# Design review: a minibinder for an LppA-like lipoprotein

Target, an LppA-like lipoprotein or one domain of it: MGPEQARTEYLDIFTQIQALAPGDWTKVAPEAPGDVCDLPQGIEGTQFSFDSTRSVISEDQAEAIHKTVTEVFESKGLRVVQTQPSGANRDQTSTGFGDGKFSMQLGTSSFGTTLGGNTRCAPDPEGKFR

Starting binder, 80 residues: MEIAYVMLIPQEDGDLKIVIKFPDGWVLRARLPEDEAKEFRRKLKELGLEHPSGPPLEDALEIFRLVKSAKARYIRLKKQ

Predicted starting complex, target first:
């Protein structure tokens, strides 16, 4: 899988999750360069990071989105780690982990809503996408 | 009250990815190796900031200072 496919893989899931809570999500720059990451046998890769925030959602919406996000992550073969709402601000995260160090996290609280993470590390020994 | 958005994203290799989105449009992105991530989380706990999903700006600035003091793999600050 090359860097462009790794980015598409991430952004497809990312935008699907944003659509679960339509709102004032901040824009991402889909062509932004990535960061260096290590692959086996000393191969250098590229890993992209994309994140967005939106305003607060209701407690009922947060409960629903964490449940649905878990289902989305699992349908894509990701392993999910979810916390329970905690503290006065009801902080809660759902994090999906995939092959090649893929990660994506939805966070909710009484302050707002976050979505972010990184693509899998894709081979890019010439650094064309950094 | 102004709010920054803070994301603490654990990685399966033990690294911690940190994103802070400030209200003026600046975004900090950093990645801490496992030993630095453990120390960073310990300091957050001491400050009562271990659950920072979108804290007040003052708390986010304290988290930013802790990121700057860590030996990160990278720290990037860009305006978006």
């Amino acid at each position: 899988m090359g860097p462009e496919q790794a980015r598409t893989e991430y952004l497809d899931i990312f935008t699907q999750i944003q659509a679960l809570a339509p709102g004032d999500w901040t824009k991402v720059a889909p062509e932004a360069p990535g960061d260096v990451c290590d692959l086996p046998q000393g191969i250098e890769g590229t890993q992209f990071s994309f994140d967005s925030t939106r305003s607060v959602i209701s407690e009922d919406q947060a409960e629903a989105i964490h449940k649905t996000v878990t289902e989305v992550f699992e349908s894509k073969g990701l392993r999910v780690v979810q916390t329970q709402p905690s503290g006065a601000n009801r902080d809660q995260t759902s994090t999906g982990f995939g092959d090649g160090k893929f990660s994506m996290q939805l966070g909710t609280s009484s302050f707002g809503t976050t979505l972010g993470g990184n693509t899998r590390c894709a081979p890019d020994p010439e650094g064309k996408f950094r | 009250m102004e709010i920054a958005y803070v994301m603490l994203i654990p990685q399966e290799d033990g690294d911690l990815k940190i994103v802070i989105k400030f209200p003026d449009g600046w975004v900090l992105r950093a990645r801490l190796p496992e030993d630095e991530a453990k120390e960073f989380r310990r300091k957050l706990k001491e400050l009562g900031l271990e659950h920072p999903s979108g804290p007040p700006l003052e708390d986010a600035l304290e988290i930013f200072r802790l990121v700057k003091s860590a030996k990160a793999r990278y720290i990037r600050l860009k305006k978006q």

The site lies mostly on target strands, which present Asp51, Gln105, Thr114 and Gly116, with Asp91 and Phe111 in loops. The binder meets it with its first strand, helped by other strands and loops. All structures and binding changes here are computed predictions, not observations.

Mutations are in the binder, and each variant is built on and compared with the template, the best design so far.

## 1. Glu12→Trp/Lys17→Tyr

Bottom line on Glu12→Trp/Lys17→Tyr: predicted binding is about the same. In a binder loop, Trp12 rests against target Arg79 and Phe97, giving up the Arg79 salt bridge. On the second strand, Tyr17 trades hydrogen bonds for packing against target Ser49 and Asn118. The new contacts may offset the lost ones.

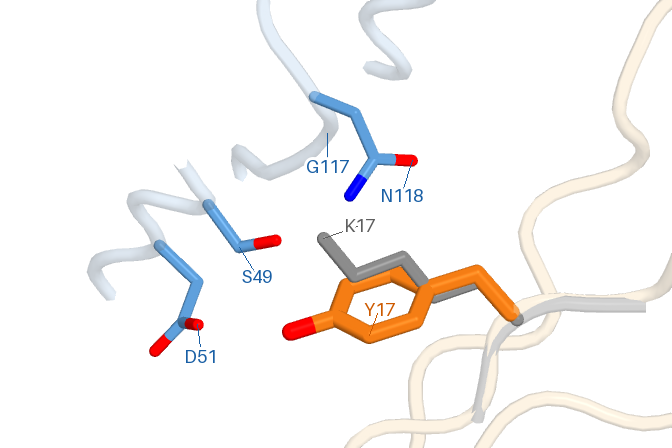
Lys17→Tyr, with the old side chain gray, the new one orange, and target Ser49, Asp51, Gly117 and Asn118 blue. Dashes in these pictures mark polar contacts in a single prediction; the text goes by what most predictions agree on, which may be fewer bonds.

## 2. Met1→Tyr/Met7→Arg

Summary for Met1→Tyr/Met7→Arg: a large predicted setback. Position 1 has little contact either way. First-strand Met7 lies against target Asp51 and Thr114, whereas arginine forms a salt bridge with Asp51 but leaves Thr114. Nonpolar packing may matter more here than charge pairing.

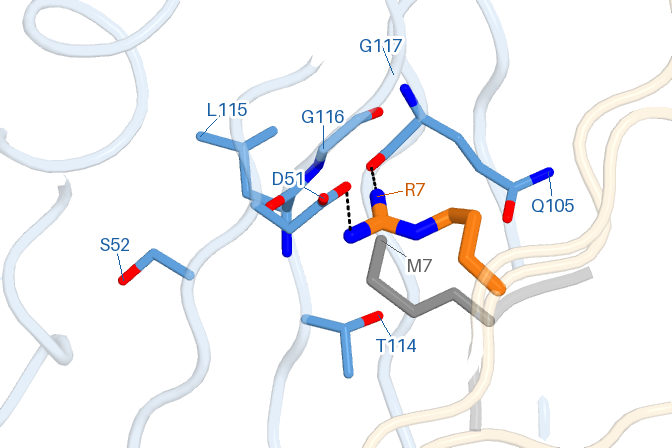
Met7→Arg among target Asp51, Gln105, Thr114 and Gly116.

## 3. Tyr5→Arg/Met7→Ser

What Tyr5→Arg/Met7→Ser does is reduce predicted binding. Both first-strand positions lose their packing around target Thr114, and the binder adopts a different pose, with its Ser7 hydrogen-bonded to target Ser49. The original pair probably helps seat the strand.

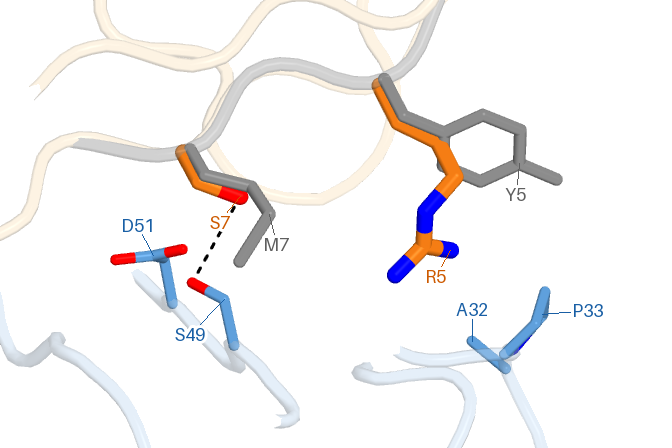
Tyr5→Arg/Met7→Ser near target Ala32, Pro33, Ser49 and Asp51, with the old binder overlaid on the new pose.

## 4. Val19→Lys/Lys21→Ala

Introduced into this binder, Val19→Lys/Lys21→Ala is a major setback for modelled binding. On the second strand, alanine loses Lys21's hydrogen bonds to target Thr26 and the Asp51 backbone, along with its salt bridge. Binder Lys19 pairs with Asp51 instead, so relocating the charge is apparently not enough.

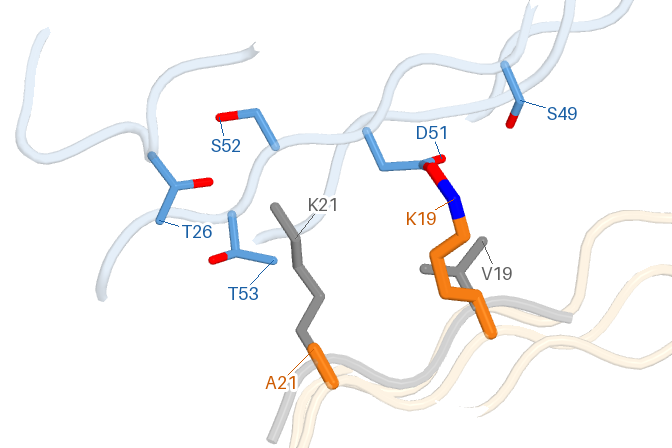
Val19→Lys/Lys21→Ala beside target Thr26, Ser49 and Asp51.

## 5. Lys17→Arg/Arg29→Lys

Bottom line on Lys17→Arg/Arg29→Lys: computed binding is essentially unaffected. Arg17 keeps the lysine's hydrogen bonds and adds a salt bridge to target Asp51, while third-strand Lys29 preserves its own. Further positive charge on that already paired aspartate seems to add little.

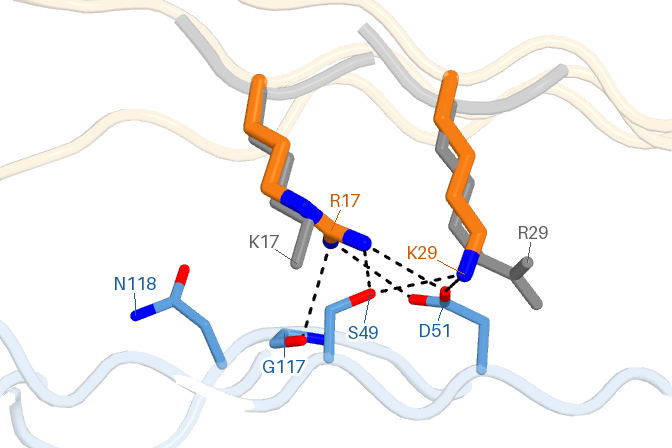
Lys17→Arg/Arg29→Lys with target Ser49, Asp51, Gly117 and Asn118.

## 6. Ile3→Leu/Lys17→Gly

Summary for Ile3→Leu/Lys17→Gly: a neutral change in the prediction. First-strand Leu3 keeps the hydrophobic contact with target Phe111. Glycine gives up hydrogen bonds to target Ser49 and Gly117, suggesting that Lys17 is dispensable, although new bonds elsewhere may compensate.

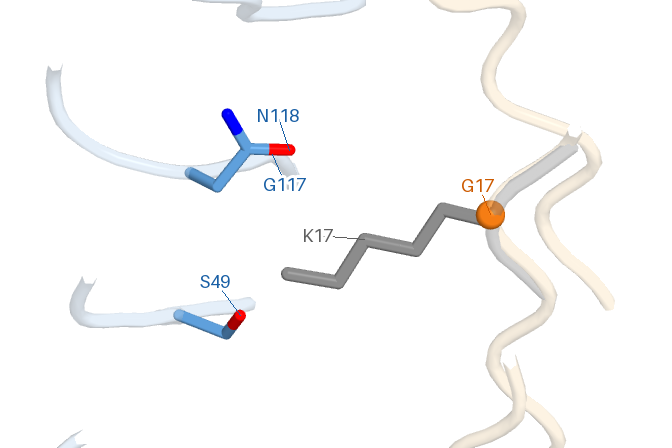
Lys17→Gly opposite target Ser49, Gly117 and Asn118.

## 7. Ile3→Val/Ile9→Ser

What Ile3→Val/Ile9→Ser does is sharply reduce expected binding. Valine hardly reaches target Phe111, and serine loses Ile9's packing against target Gln105 and Gly116. Glycine leaves a strand surface open, and covering it probably takes nonpolar bulk, though either first-strand mutation could contribute.

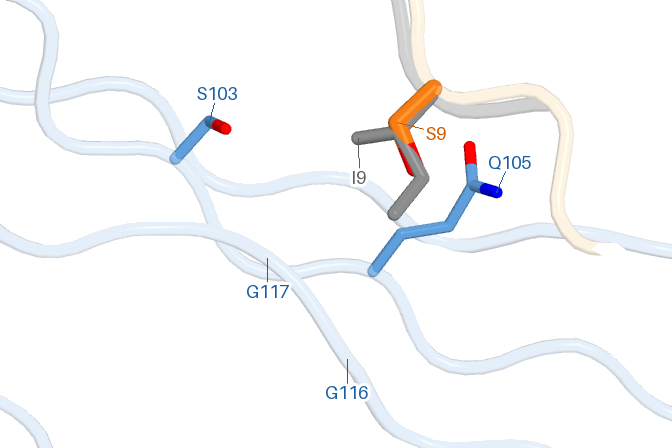
Ile9→Ser over target Ser103, Gln105, Gly116 and Gly117.

## 8. Met7→Gln/Arg76→Tyr

In this binder, Met7→Gln/Arg76→Tyr is a setback for predicted binding. Gln7 still meets target Thr114 but leaves Asp51, which also loses its salt bridge to binder Lys21. Fifth-strand Tyr76 cannot replace the salt bridge to target Asp35. Losses at either aspartate could explain the result.

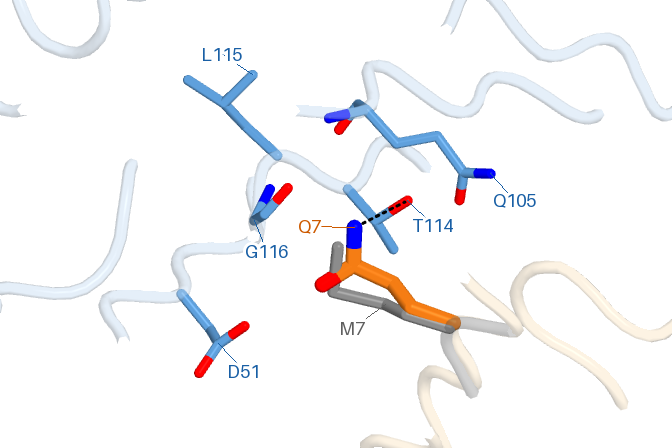
Met7→Gln amid target Asp51, Gln105 and Thr114.

## 9. Glu12→Ala/Arg76→Lys

Bottom line on Glu12→Ala/Arg76→Lys: modelled binding holds roughly steady. Lysine preserves the charge pairing with target Asp35. Salt bridges from binder Glu12 and Asp13 to target Arg79 and Lys101 disappear, so these loop interactions appear to contribute little.

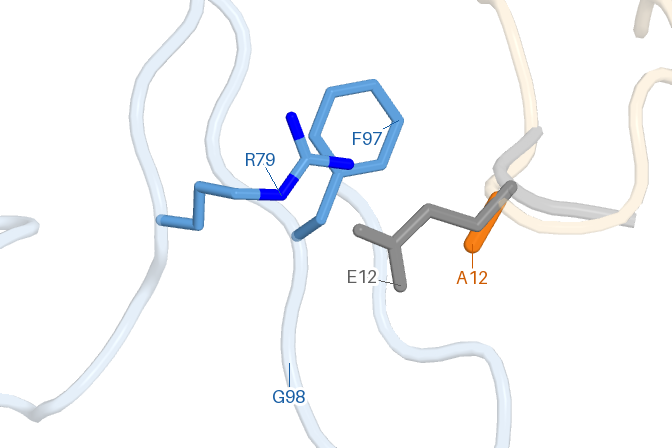
Glu12→Ala next to target Arg79, Phe97 and Gly98.

## 10. Lys17→Gln/Tyr74→Asn

Summary for Lys17→Gln/Tyr74→Asn: no clear change in computed binding. Glutamine retains the hydrogen bond to target Ser49, while fifth-strand Asn74 loses the tyrosine's contact with target Asp35. Neither the charge at 17 nor the ring at 74 looks essential.

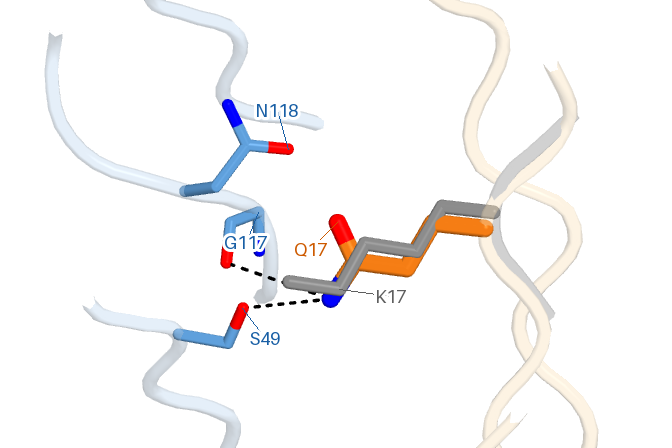
Lys17→Gln facing target Ser49, Gly117 and Asn118.

## 11. Leu8→Asp/Gly54→Met

What Leu8→Asp/Gly54→Met does is greatly weaken predicted binding. Fourth-strand Met54 gains packing along target Phe111, Gly112 and Thr113, but binder position 8 loses its backbone hydrogen bond to target Gln105, and binder Ser53 its bond to target Ser109. The new charge or the added bulk may disturb the backbone fit.

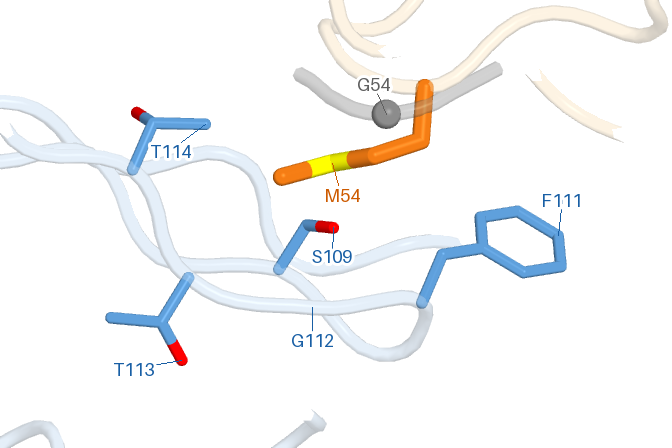
Gly54→Met alongside target Ser109, Phe111, Gly112 and Thr113.

## 12. Gln11→Trp/Arg29→Asn

Introduced here, Gln11→Trp/Arg29→Asn is a setback for expected binding. First-strand Trp11 exchanges a hydrogen bond to target Ser103 for contact with target Gln47 and Lys101. Short, neutral Asn29 loses the salt bridge to target Asp51, a plausible cause that this variant does not isolate.

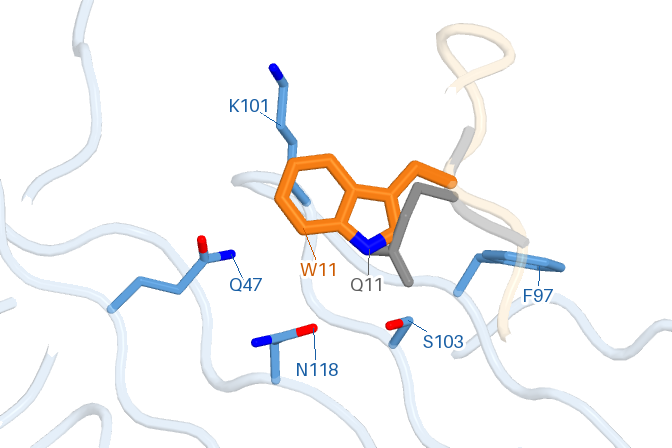
Gln11→Trp among target Gln47, Lys101 and Ser103.

## 13. Ile9→Gly/Glu12→Lys

Bottom line on Ile9→Gly/Glu12→Lys: much poorer predicted binding. Packing against target Gln105 and Gly116 goes, as does the salt bridge to target Arg79, and the pose changes. Since position 12 tolerates alanine, losing Ile9 is the likelier cause, although the charge reversal may also hurt.

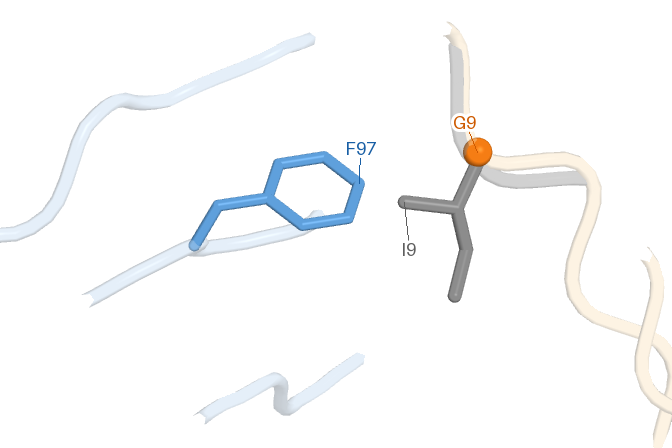
Ile9→Gly near target Phe97, with the old binder overlaid on the new pose.

## 14. Glu12→Gln/Ser53→Gly

Summary for Glu12→Gln/Ser53→Gly: a predicted improvement, replacing the starting design as the template. Gln12 stays against target Phe97 and swaps its salt bridge for hydrogen bonds to the target backbone at Gly98 and Phe102. Its amide can donate such bonds, which glutamate cannot. In another loop, Gly53 leaves target Asp91 and bonds backbone to backbone with target Gly112. Either change may supply the gain.

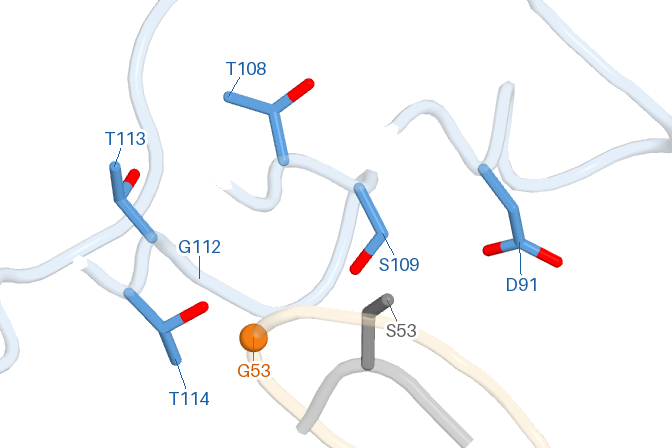
Ser53→Gly with target Asp91, Ser109 and Gly112.

## 15. Ile9→Glu/Gln11→Leu

What Ile9→Glu/Gln11→Leu does is cut modelled binding severely. Glu9 hydrogen-bonds to target Asn118 but abandons the isoleucine's packing, and binder Met7 and Leu8 lose their contacts too. Position 11 is only marginally engaged in this template, so charge at 9 is the likelier reason the strand is unsettled.

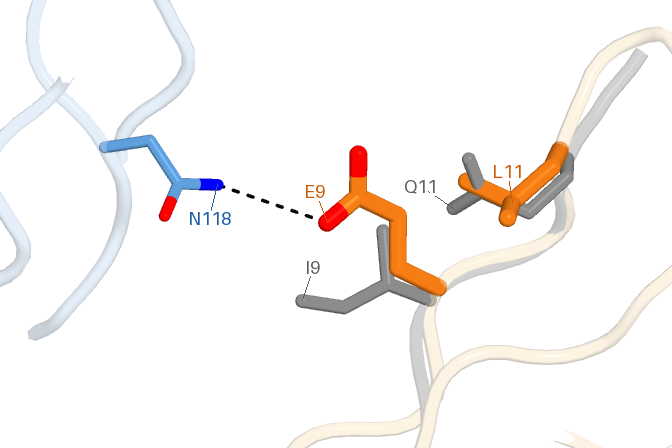
Ile9→Glu/Gln11→Leu near target Asn118, with the old binder overlaid on the new pose.

## 16. Gln12→Leu/Arg29→Trp

On this template, Gln12→Leu/Arg29→Trp is a setback for computed binding. Leucine contacts target Arg79 and Phe97 but cannot make glutamine's hydrogen bonds. Tryptophan offers target Asp51 a hydrogen bond in place of a salt bridge. Both polar losses could matter.

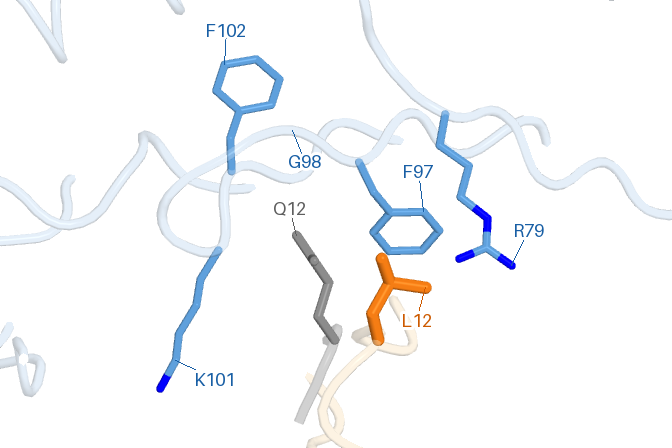
Gln12→Leu beside target Arg79, Phe97, Gly98 and Phe102.

## 17. Tyr5→Phe/Pro55→Met

Bottom line on Tyr5→Phe/Pro55→Met: predicted binding stays much as it was. Phenylalanine still covers target Thr53 and Thr114, suggesting that the ring matters more than the hydroxyl. Fourth-strand position 55 only grazes target Phe111 with either side chain.

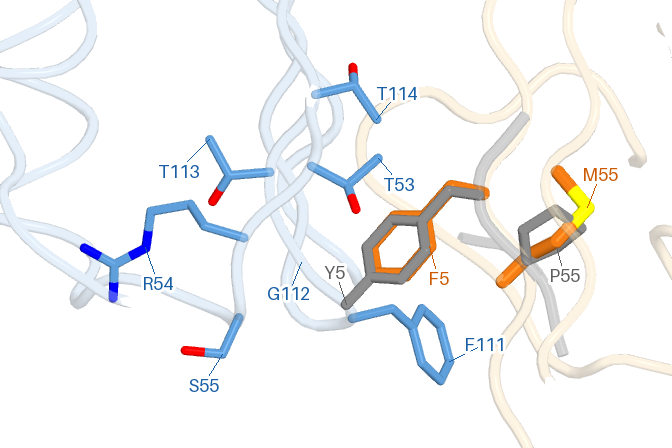
Tyr5→Phe/Pro55→Met with target Thr53, Phe111, Gly112 and Thr114.

## 18. His51→Tyr/Pro56→Trp

Summary for His51→Tyr/Pro56→Trp: a predicted setback. Loop residue His51 hydrogen-bonds to target Asp91 and lies against target Phe111, and tyrosine does neither. Fourth-strand Trp56 meets Phe111 as proline does, which points tentatively to the loop change.

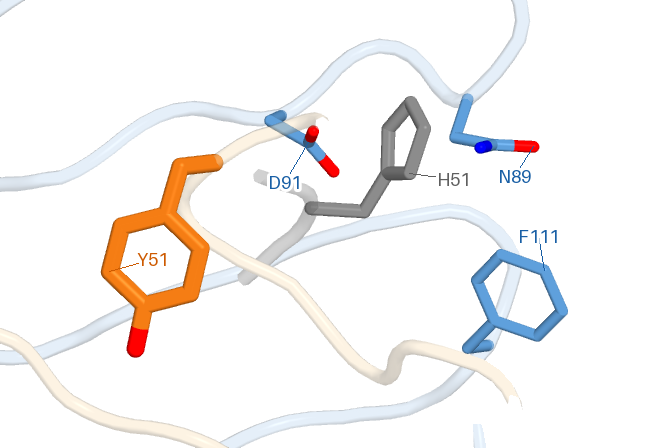
His51→Tyr near target Asn89, Asp91 and Phe111.

## 19. Gly53→Ser/Pro55→Val

What Gly53→Ser/Pro55→Val does is boost predicted binding, and both mutations are kept. The restored serine takes new partners, nestling against target Gly107, Thr108 and Thr114 and hydrogen-bonding to the target backbone at Thr108 and Ser109. Binder His51 moves from target Asp91 to Thr83. Val55 itself makes little contact, so removing proline may act indirectly by letting the loop resettle.

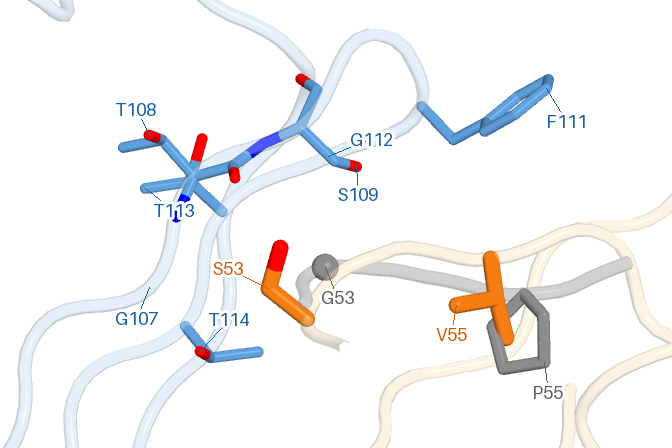
Gly53→Ser/Pro55→Val along target Gly107, Thr108, Ser109, Phe111 and Thr114.

## The resulting design

Variant 19 is the best overall, with far better predicted binding than the start. Its net mutations are Glu12→Gln/Pro55→Val.

Final sequence: MEIAYVMLIPQQDGDLKIVIKFPDGWVLRARLPEDEAKEFRRKLKELGLEHPSGVPLEDALEIFRLVKSAKARYIRLKKQ

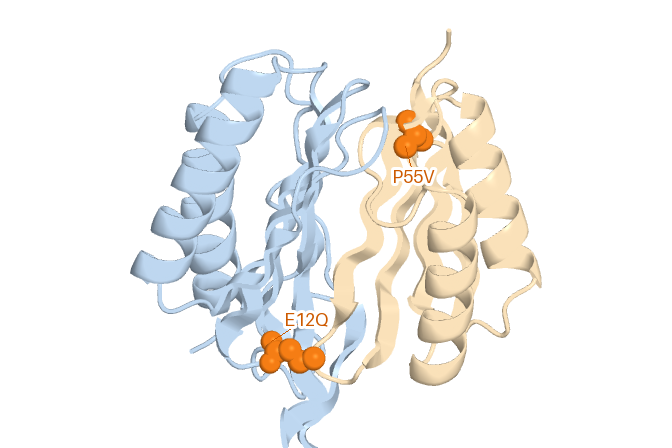
The final complex, with the target pale blue, the binder pale orange, and Glu12→Gln/Pro55→Val as orange spheres.

## What this target wants

The predictions favor a largely nonpolar first strand: an aliphatic residue at binder position 3 for target Phe111, an aromatic ring at 5 and methionine at 7 around target Thr114, and isoleucine at 9 over target Gly116. Binder Leu8 adds a backbone hydrogen bond to target Gln105.

Around that strand, they favor lysine at 21 and a positive charge at 29 for target Asp51, and another positive charge at 76 for target Asp35. Binder Gln12 and Ser53 bond to the target backbone, the serine doing so with valine at 55. Binder position 17 tolerates widely different side chains.

Because mutations come in pairs, these assignments remain inferences. The predictions argue against small, polar or charged replacements at 7 and 9, arginine at 5, removing the charge at 21 or 29, and combining Asp8 with Met54 or Tyr51 with Trp56 in the binder.